# Nanobody variants against the toxin RelE

The site on RelE, an addiction module toxin from Enterobacterales, poses a mixed chemical problem. A strand presents polar backbone groups and both positive and negative side chains, while the helices beside it present aromatic and aliphatic surface. A binder has to cover the nonpolar parts while compensating for the water it strips from the polar ones.

Target sequence: MGKSKRARLPFRSDYTKTFVKAWERYNKAGRRDMHETAAIMSMVLSGNPLPAHYNDHALTGNMQGFRELHIGGDYLLVYRLDDEKHLVVFTDLGTHAELFE

Starting nanobody sequence: EVQLVESGGGVVQPGRSLRLSCAASGFSLSSYNMHWVRQAPGKGLEWIGNILLGVITQYNPSLKSLVTISRDDSTNTLYLQMNSLRAEDTAIYYCARQKLGGYGSSAEDYYFDSWGKGTLVTVSS

Computed backbone of the complex, before any changes:
């Protein structure tokens, strides 16, 4: 398979109100590097494979259709990826306890 | 009340650069996915790029080497830097705020809940 000479379009992006509130909370608190978080979000939007250490994977059960990755430690990014719409919706951000418990 | 006011347009020579501004009020730019779009005479809207949460930029691949989107938090102002302008860049340029959940049924569509009157850029010898 030959390489395409045309760059792929980036994924469209959106986010939920829940995500915005979480982002603002972490940004004010200063406990996390929000530029690092944004860089990882940019990688998701690029469609390129993420480094394996982020452990990006699909969720199951009542979270069917969502993906999560580990930014560091217990700090998670949760998003939906819709290939048909070429869209990523960032849905939540926080520790496992904040998001799931 | 949400308002967006574009400025910085005018007549420029081909090959020159221009920076457009979008002053936002009634909301924080850092809380929304903000876009620049343009409409050339007699044409449809063309998406230029966006800045998500004030920090993550994406660009139309056909324009990405020519444009840069940035912001100034202290003035709540969005910028579009355009370089190497050509006659085909003549258009009205708009900044627009993406509606939450505001994406259409096709891969290219966004829905906007606010945008300004635009600023005219004319690239002419």
């Amino acid at each position: 398979m030959g390489k395409s000479k045309r760059a792929r379009l980036p994924f469209r992006s959106d986010y939920t109100k829940t995500f915005v509130k979480a982002w603002e909370r972490y940004n004010k608190a200063g406990r996390r590097d929000m530029h690092e978080t944004a860089a990882i979000m940019s990688m998701v939007l690029s469609g390129n494979p993420l480094p394996a250490h982020y452990n990006d994977h699909a969720l199951t059960g009542n979270m069917q259709g969502f993906r999560e990755l580990h930014i560091g430690g217990d700090y998670l990014l949760v998003y939906r990826l819709d290939d048909e719409k070429h869209l990523v919706v960032f849905t939540d951000l926080g520790t496992h306890a904040e998001l799931f418990e | 009340e949400v308002q967006l006011v574009e400025s910085g347009g005018g007549v420029v020579q081909p090959g020159r650069s221009l920076r457009l501004s979008c002053a936002a009020s009634g909301f924080s730019l850092s809380s929304y996915n903000m876009h620049w779009v343009r409409q050339a005479p007699g044409k449809g809207l063309e998406w230029i790029g966006n800045i998500l949460l004030g920090v993550i930029t994406q660009y139309n691949p056909s324009l990405k080497s020519l444009v840069t989107i940035s912001r100034d938090d202290s003035t709540n102002t969005l910028y579009l830097q355009m370089n190497s302008l050509r006659a085909e860049d003549t258009a009205i340029y708009y900044c627009a705020r993406q509606k939450l959940g505001g994406y259409g049924s096709s891969a290219e569509d966004y829905y906007f809940d606010s945008w300004g009157k635009g600023t005219l850029v004319t690239v002419s010898s």

All structures and outcomes here are model predictions, not experimental results. Numbering runs sequentially along each chain rather than following an antibody scheme. Every substitution is in the binder, and each trial is made from and compared with the current lead, initially the starting nanobody.

Trial 1. S31N/Q98S changes two polar contacts. S31 in CDR1 hydrogen-bonds to target E24 and, through its backbone, to target Y15, while Q98 in CDR3 bonds to the backbone of target S13. The pair is predicted to reduce binding greatly. The variant has no reliable pose. Serine may be too short to reach the strand, but the two effects cannot be separated.

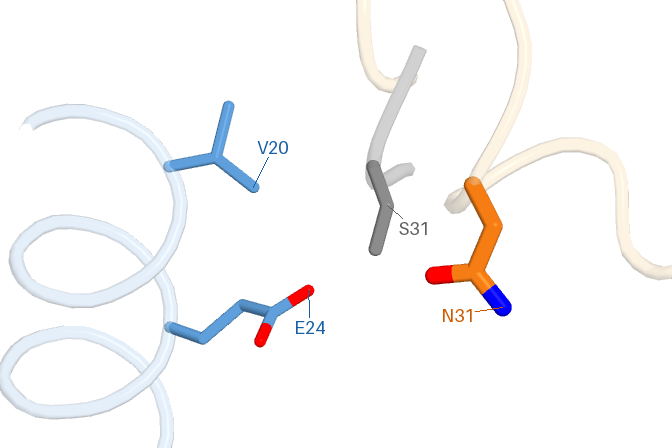
S31N near target V20 and E24, with the old side chain gray, the new one orange and target residues blue. Only one of the repeated predictions is pictured each time, with dashes for its possible hydrogen bonds; only those that persist from model to model count as bonds in the text.

Trial 2. G54P/Q98R replaces a CDR2 glycine that has no steady contact and the glutamine bonded to the target S13 backbone. The expected effect on affinity is beneficial, and both substitutions enter the current lead. In a shifted pose, P54 rests against target W23, and R98 forms a salt bridge with target D14 despite the nearby positive charge of target R12. Binder L100 also gains target V20, while binder N33 loses a bond to target S13. Proline against an aromatic ring and the new charge pair are both plausible contributors.

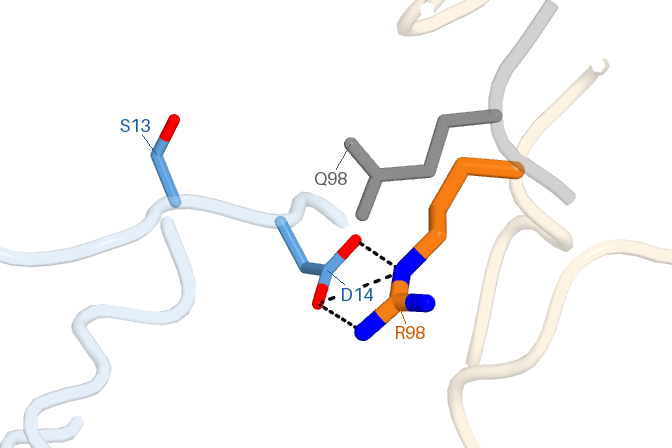
Q98R with target S13 and D14.

Trial 3. L52F enlarges a CDR2 leucine that lies against target S13 and Y15. The variant is predicted to be a far worse binder than the current lead. No dependable pose emerges, which suggests that the space beside the strand cannot take a rigid aromatic ring. L52 stays.

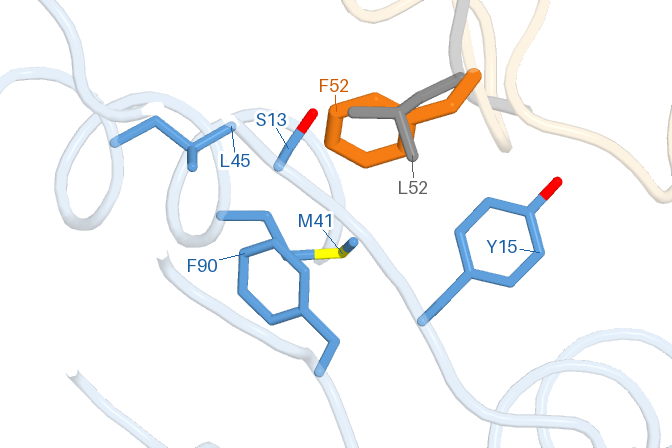
L52F with target S13, Y15, M41, L45 and F90.

Trial 4. I56M/G102T alters a CDR2 isoleucine that covers target A38 and M41 and a CDR3 glycine that grazes target T16. The modelled complex seems much more loosely bound. The pose moves, M56 retains only target M41, T102 finds no steady partner, and binder L52 leaves target S13. Flexible methionine may fit the helix less well, or threonine may restrict a loop that needs glycine.

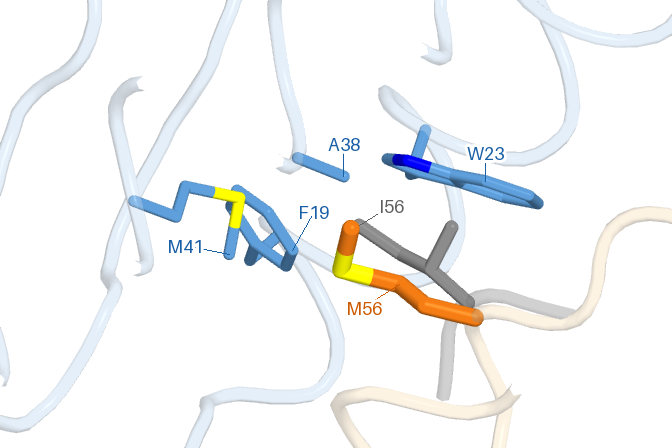
I56M with target F19, W23, A38 and M41, the old binder laid onto the new pose.

Trial 5. Q58H/L100Y puts rings at two positions. Q58 in CDR2 hydrogen-bonds to target S13 and the target F11 backbone, and L100 in CDR3 contacts target Y15, K17 and V20. The prediction is a large loss of binding. The variant cannot be placed with confidence. Histidine may miss glutamine's bonding geometry, and tyrosine may crowd the leucine site.

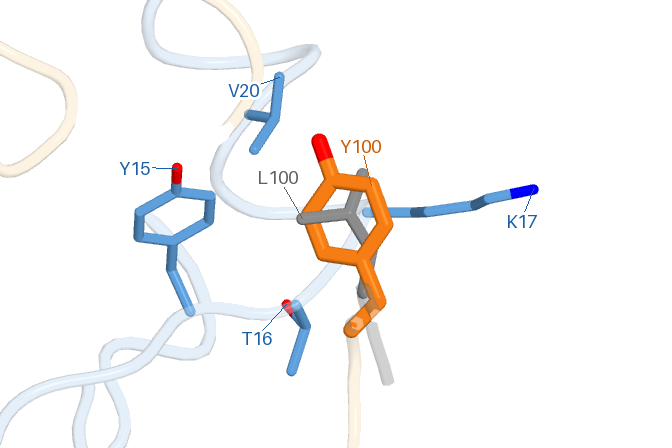
L100Y with target Y15, T16, K17 and V20.

Trial 6. Y32V/N50H changes a CDR1 tyrosine whose backbone bonds to target Y15 and a CDR2 asparagine at the edge of contact with target S13. The computed effect on affinity is strongly detrimental. With no trustworthy pose, the cause is uncertain: valine could reshape CDR1, or histidine could be too bulky beside the strand.

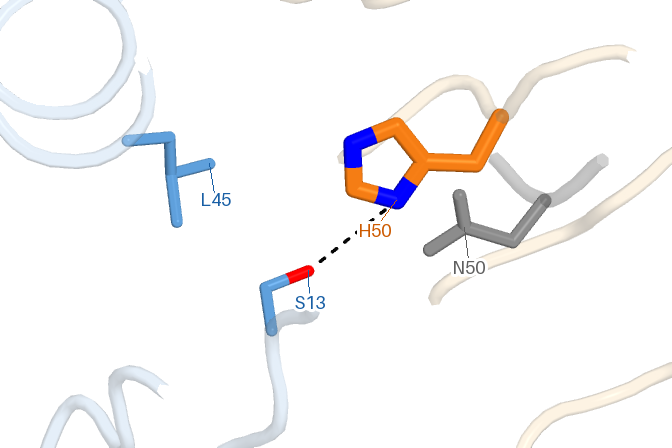
N50H with target S13 and L45.

Trial 7. G104D adds an acid at a CDR3 position that only brushes target R80. The variant is predicted to bind better than the current lead and replaces it. D104 lightly touches target F66 and R80, and binder Y103 gains contact with target M63. No salt bridge appears, so the benefit may come from longer-range attraction to the arginine or from a less flexible loop.

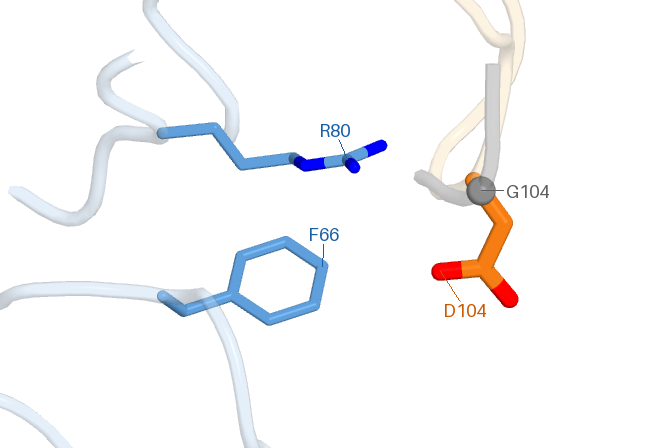
G104D with target F66 and R80.

Trial 8. R98Q restores the starting glutamine in place of the arginine paired with target D14. The modelled complex seems more loosely bound, and the current lead keeps R98. Q98 hydrogen-bonds to target D14 and the target S13 backbone. As the pose shifts, binder W47 gains target L9 and P10, but binder L100 loses target V20 and binder G101 loses backbone bonds to target Y15 and K17. In this background, the salt bridge and the CDR3 placement that accompanies it appear to outweigh the new contacts.

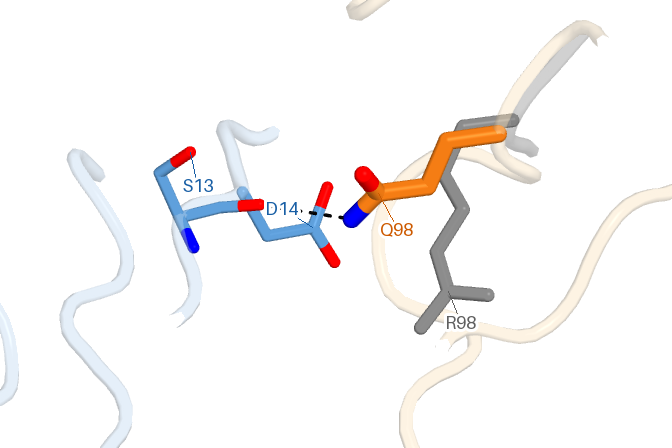
R98Q with target S13 and D14.

Trial 9. R98Y/A107N exchanges the same salt-bridging arginine along with a CDR3 alanine that sits against target K85. Binding is predicted to fall sharply, and no reliable pose results. Tyrosine cannot supply the charge and may fit poorly by the strand, while asparagine adds polar bulk at a small contact. Either could be responsible.

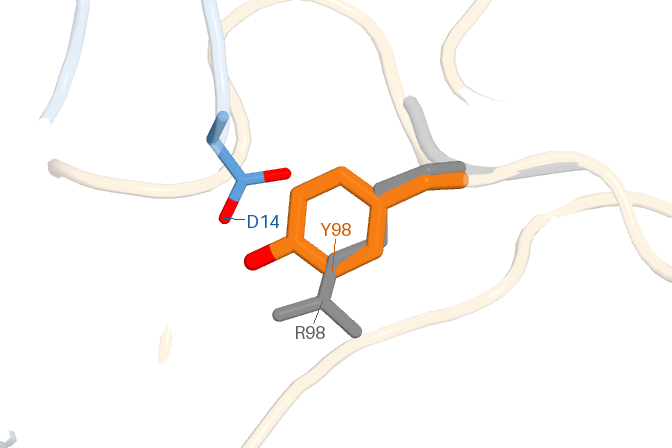
R98Y with target D14, the variant laid onto the earlier design's pose.

Trial 10. V55G/R98Q removes a CDR2 side chain that just reaches target A38 and again replaces the arginine paired with target D14. The expected effect on affinity is strongly beneficial, and this variant becomes the current lead. G55 has no steady contact, and Q98 bonds to the target S13 backbone. In the shifted pose, binder N33 gains hydrogen bonds to target S13 and Y15, and framework W47 meets target L9, although binder L52, Q58 and G101 each lose a contact. Because the variant differs from that of trial 8 only by V55G, glycine accounts for the gain when Q98 is present. It probably lets the loop turn more easily after P54.

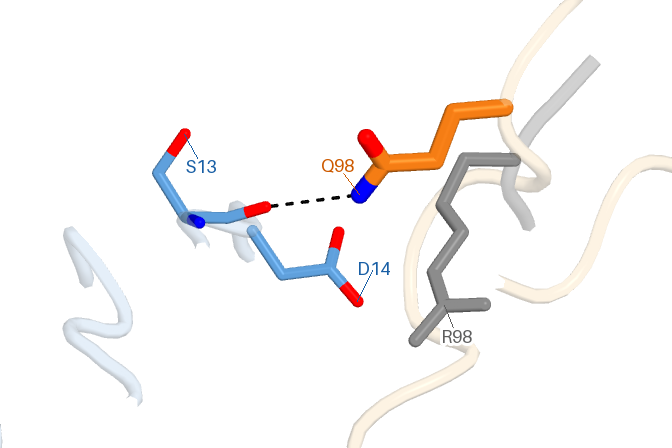
R98Q, made together with V55G, beside target S13 and D14.

Trial 11. N33V/G101P changes two residues facing the strand. N33 in CDR1 bonds to target Y15 and to both the backbone and side chain of target S13, while the backbone of G101 in CDR3 bonds to target D14. The variant is predicted to be a far worse binder than the current lead, and its pose is unresolved. Valine has no polar side chain and proline has no backbone NH, so either could break this network.

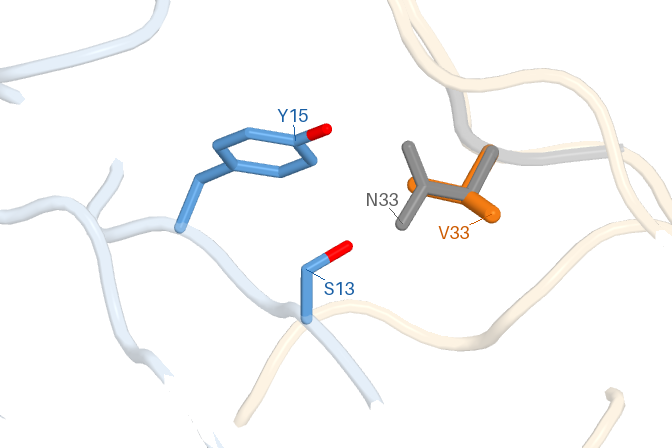
N33V with target S13 and Y15, the variant laid onto the earlier design's pose.

Trial 12. L52N/Y103F replaces a leucine that now only skims target S13, Y15 and L45, and a CDR3 tyrosine lying across target D14, L87 and V89. The modelled complex seems much more loosely bound. N52 hydrogen-bonds to target Y15, while binder N33 loses its bonds to that residue and the target S13 backbone. F103 keeps target D14 and L87 and adds target R12 and K85, but leaves target V89. N52 may compete with N33, although the missing hydroxyl at binder position 103 could also matter.

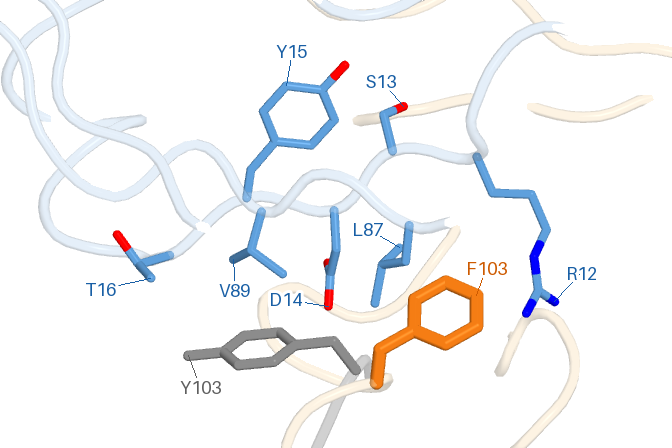
Y103F with target residues including R12, D14, L87 and V89.

Trial 13. S31G/Y103R removes the serine bonded to target E24 and the tyrosine covering target D14, L87 and V89. The pair is predicted to weaken binding greatly. G31 makes only glancing contact with target Y15 and V20, and R103 lies against target M63 and F66 instead. Binder G102 loses its bond to target D14, and binder L100 leaves target V20. A charged side chain probably suits the nonpolar strand patch poorly, and the lost serine bond may add to the cost.

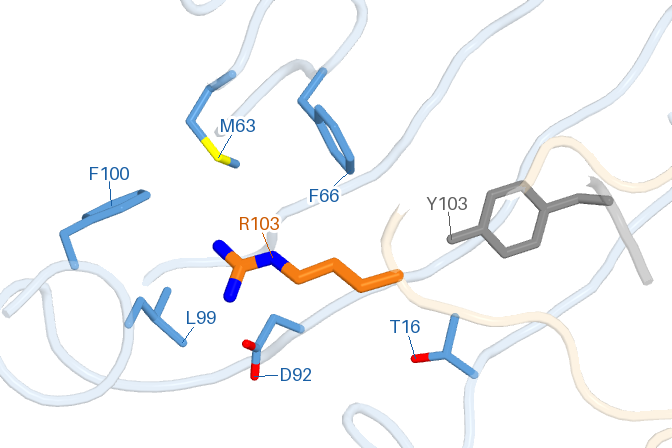
Y103R with target residues including T16, M63 and F66, the old binder laid onto the new pose.

Trial 14. N33Y/L100T changes the asparagine bonded to target S13 and Y15 and the leucine spanning target Y15, K17 and V20. The computed effect on affinity is severely detrimental, with no credible pose. Tyrosine may be too large for the asparagine's place, and threonine too short and polar to do the leucine's job.

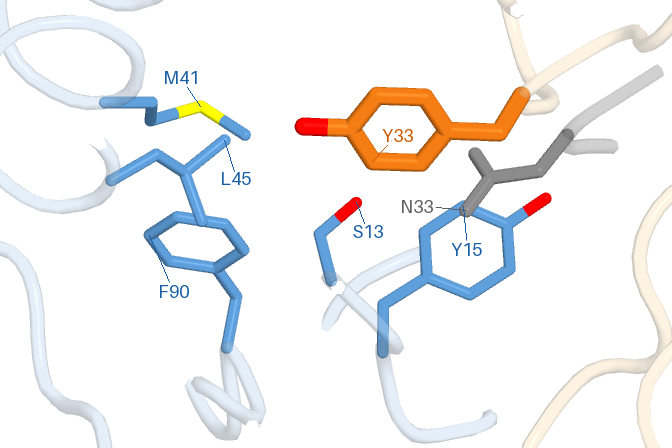
N33Y with target S13, Y15, M41, L45 and F90.

Trial 15. L53F/P54S alters neighbours in CDR2. L53 contacts target Y15, V20 and W23, and P54 contacts target W23, A38 and M41. The variant is expected to bind far more weakly than the current lead. F53 trades target V20 for F19, S54 keeps only target W23, and binder N33 loses bonds to target S13 and Y15. Reduced coverage of the helices and displacement by the larger ring are both possible causes.

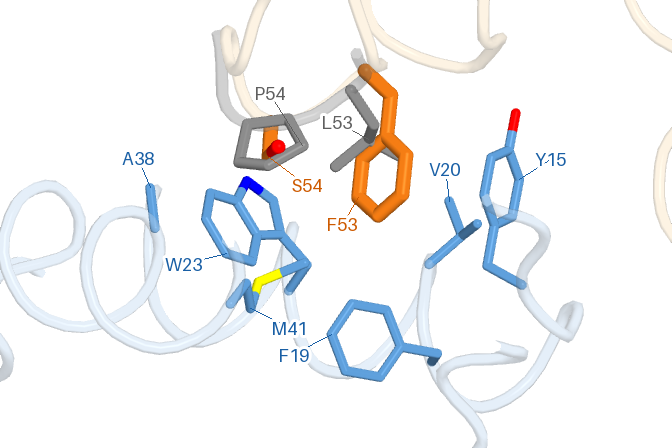
L53F/P54S with target Y15, F19, V20, W23, A38 and M41.

Trial 16. K99V replaces a CDR3 lysine in marginal contact with target D14. The modelled complex seems about as tightly bound, and the current lead keeps K99. Valine makes the same faint contact, which suggests that the lysine's charge contributes little.

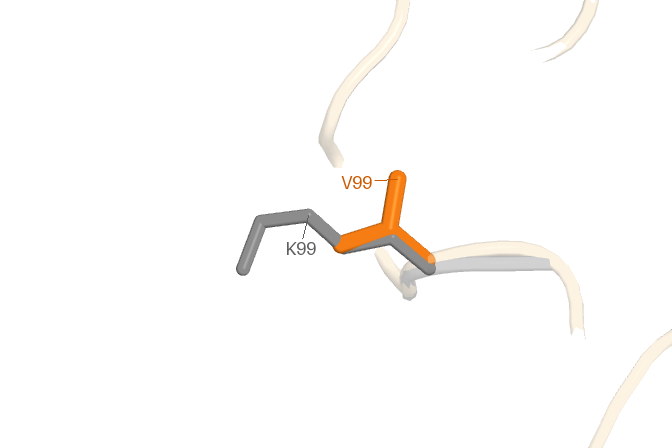
K99V, with no target residue close enough to be drawn.

The best design overall comes from trial 10. It carries G54P/V55G/G104D, with position 98 back at glutamine, and is predicted to bind far better than the start, in a confidently modelled pose.

Final sequence: EVQLVESGGGVVQPGRSLRLSCAASGFSLSSYNMHWVRQAPGKGLEWIGNILLPGITQYNPSLKSLVTISRDDSTNTLYLQMNSLRAEDTAIYYCARQKLGGYDSSAEDYYFDSWGKGTLVTVSS

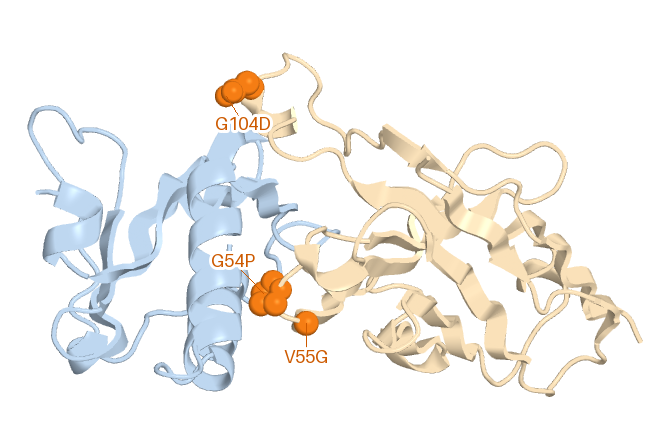
The whole final complex, with the target pale blue, the binder pale orange and side chains that differ from the start as orange spheres.

## What this target wants from a binder

The predictions favor hydrogen bonding along target residues F11 to Y15. The binder supplies amide side chains at N33, Q58 and Q98, with CDR3 backbone groups meeting target R12 and D14. Nearby, binder S31 bonds to target E24. Binder position 98 depends on context: arginine is preferred to glutamine alongside V55, but glutamine with G55 is the best combination tried.

Around this polar core, the predictions favor nonpolar side chains of moderate size. Binder L53, P54, I56 and L100 together cover target Y15, V20, W23, A38 and M41. Binder aromatics serve elsewhere, with Y103 on target L87 and V89, W47 on target L9 and P10, and Y110 on target R12. Binder G55 and D104 help despite having little direct contact.

The clearest substitution to avoid is phenylalanine at binder position 52. The predictions also disfavor variants that replace N33 or Y103, add rings near the strand, or remove the glycines at 101 and 102, although those changes appear only in pairs and their individual costs remain uncertain.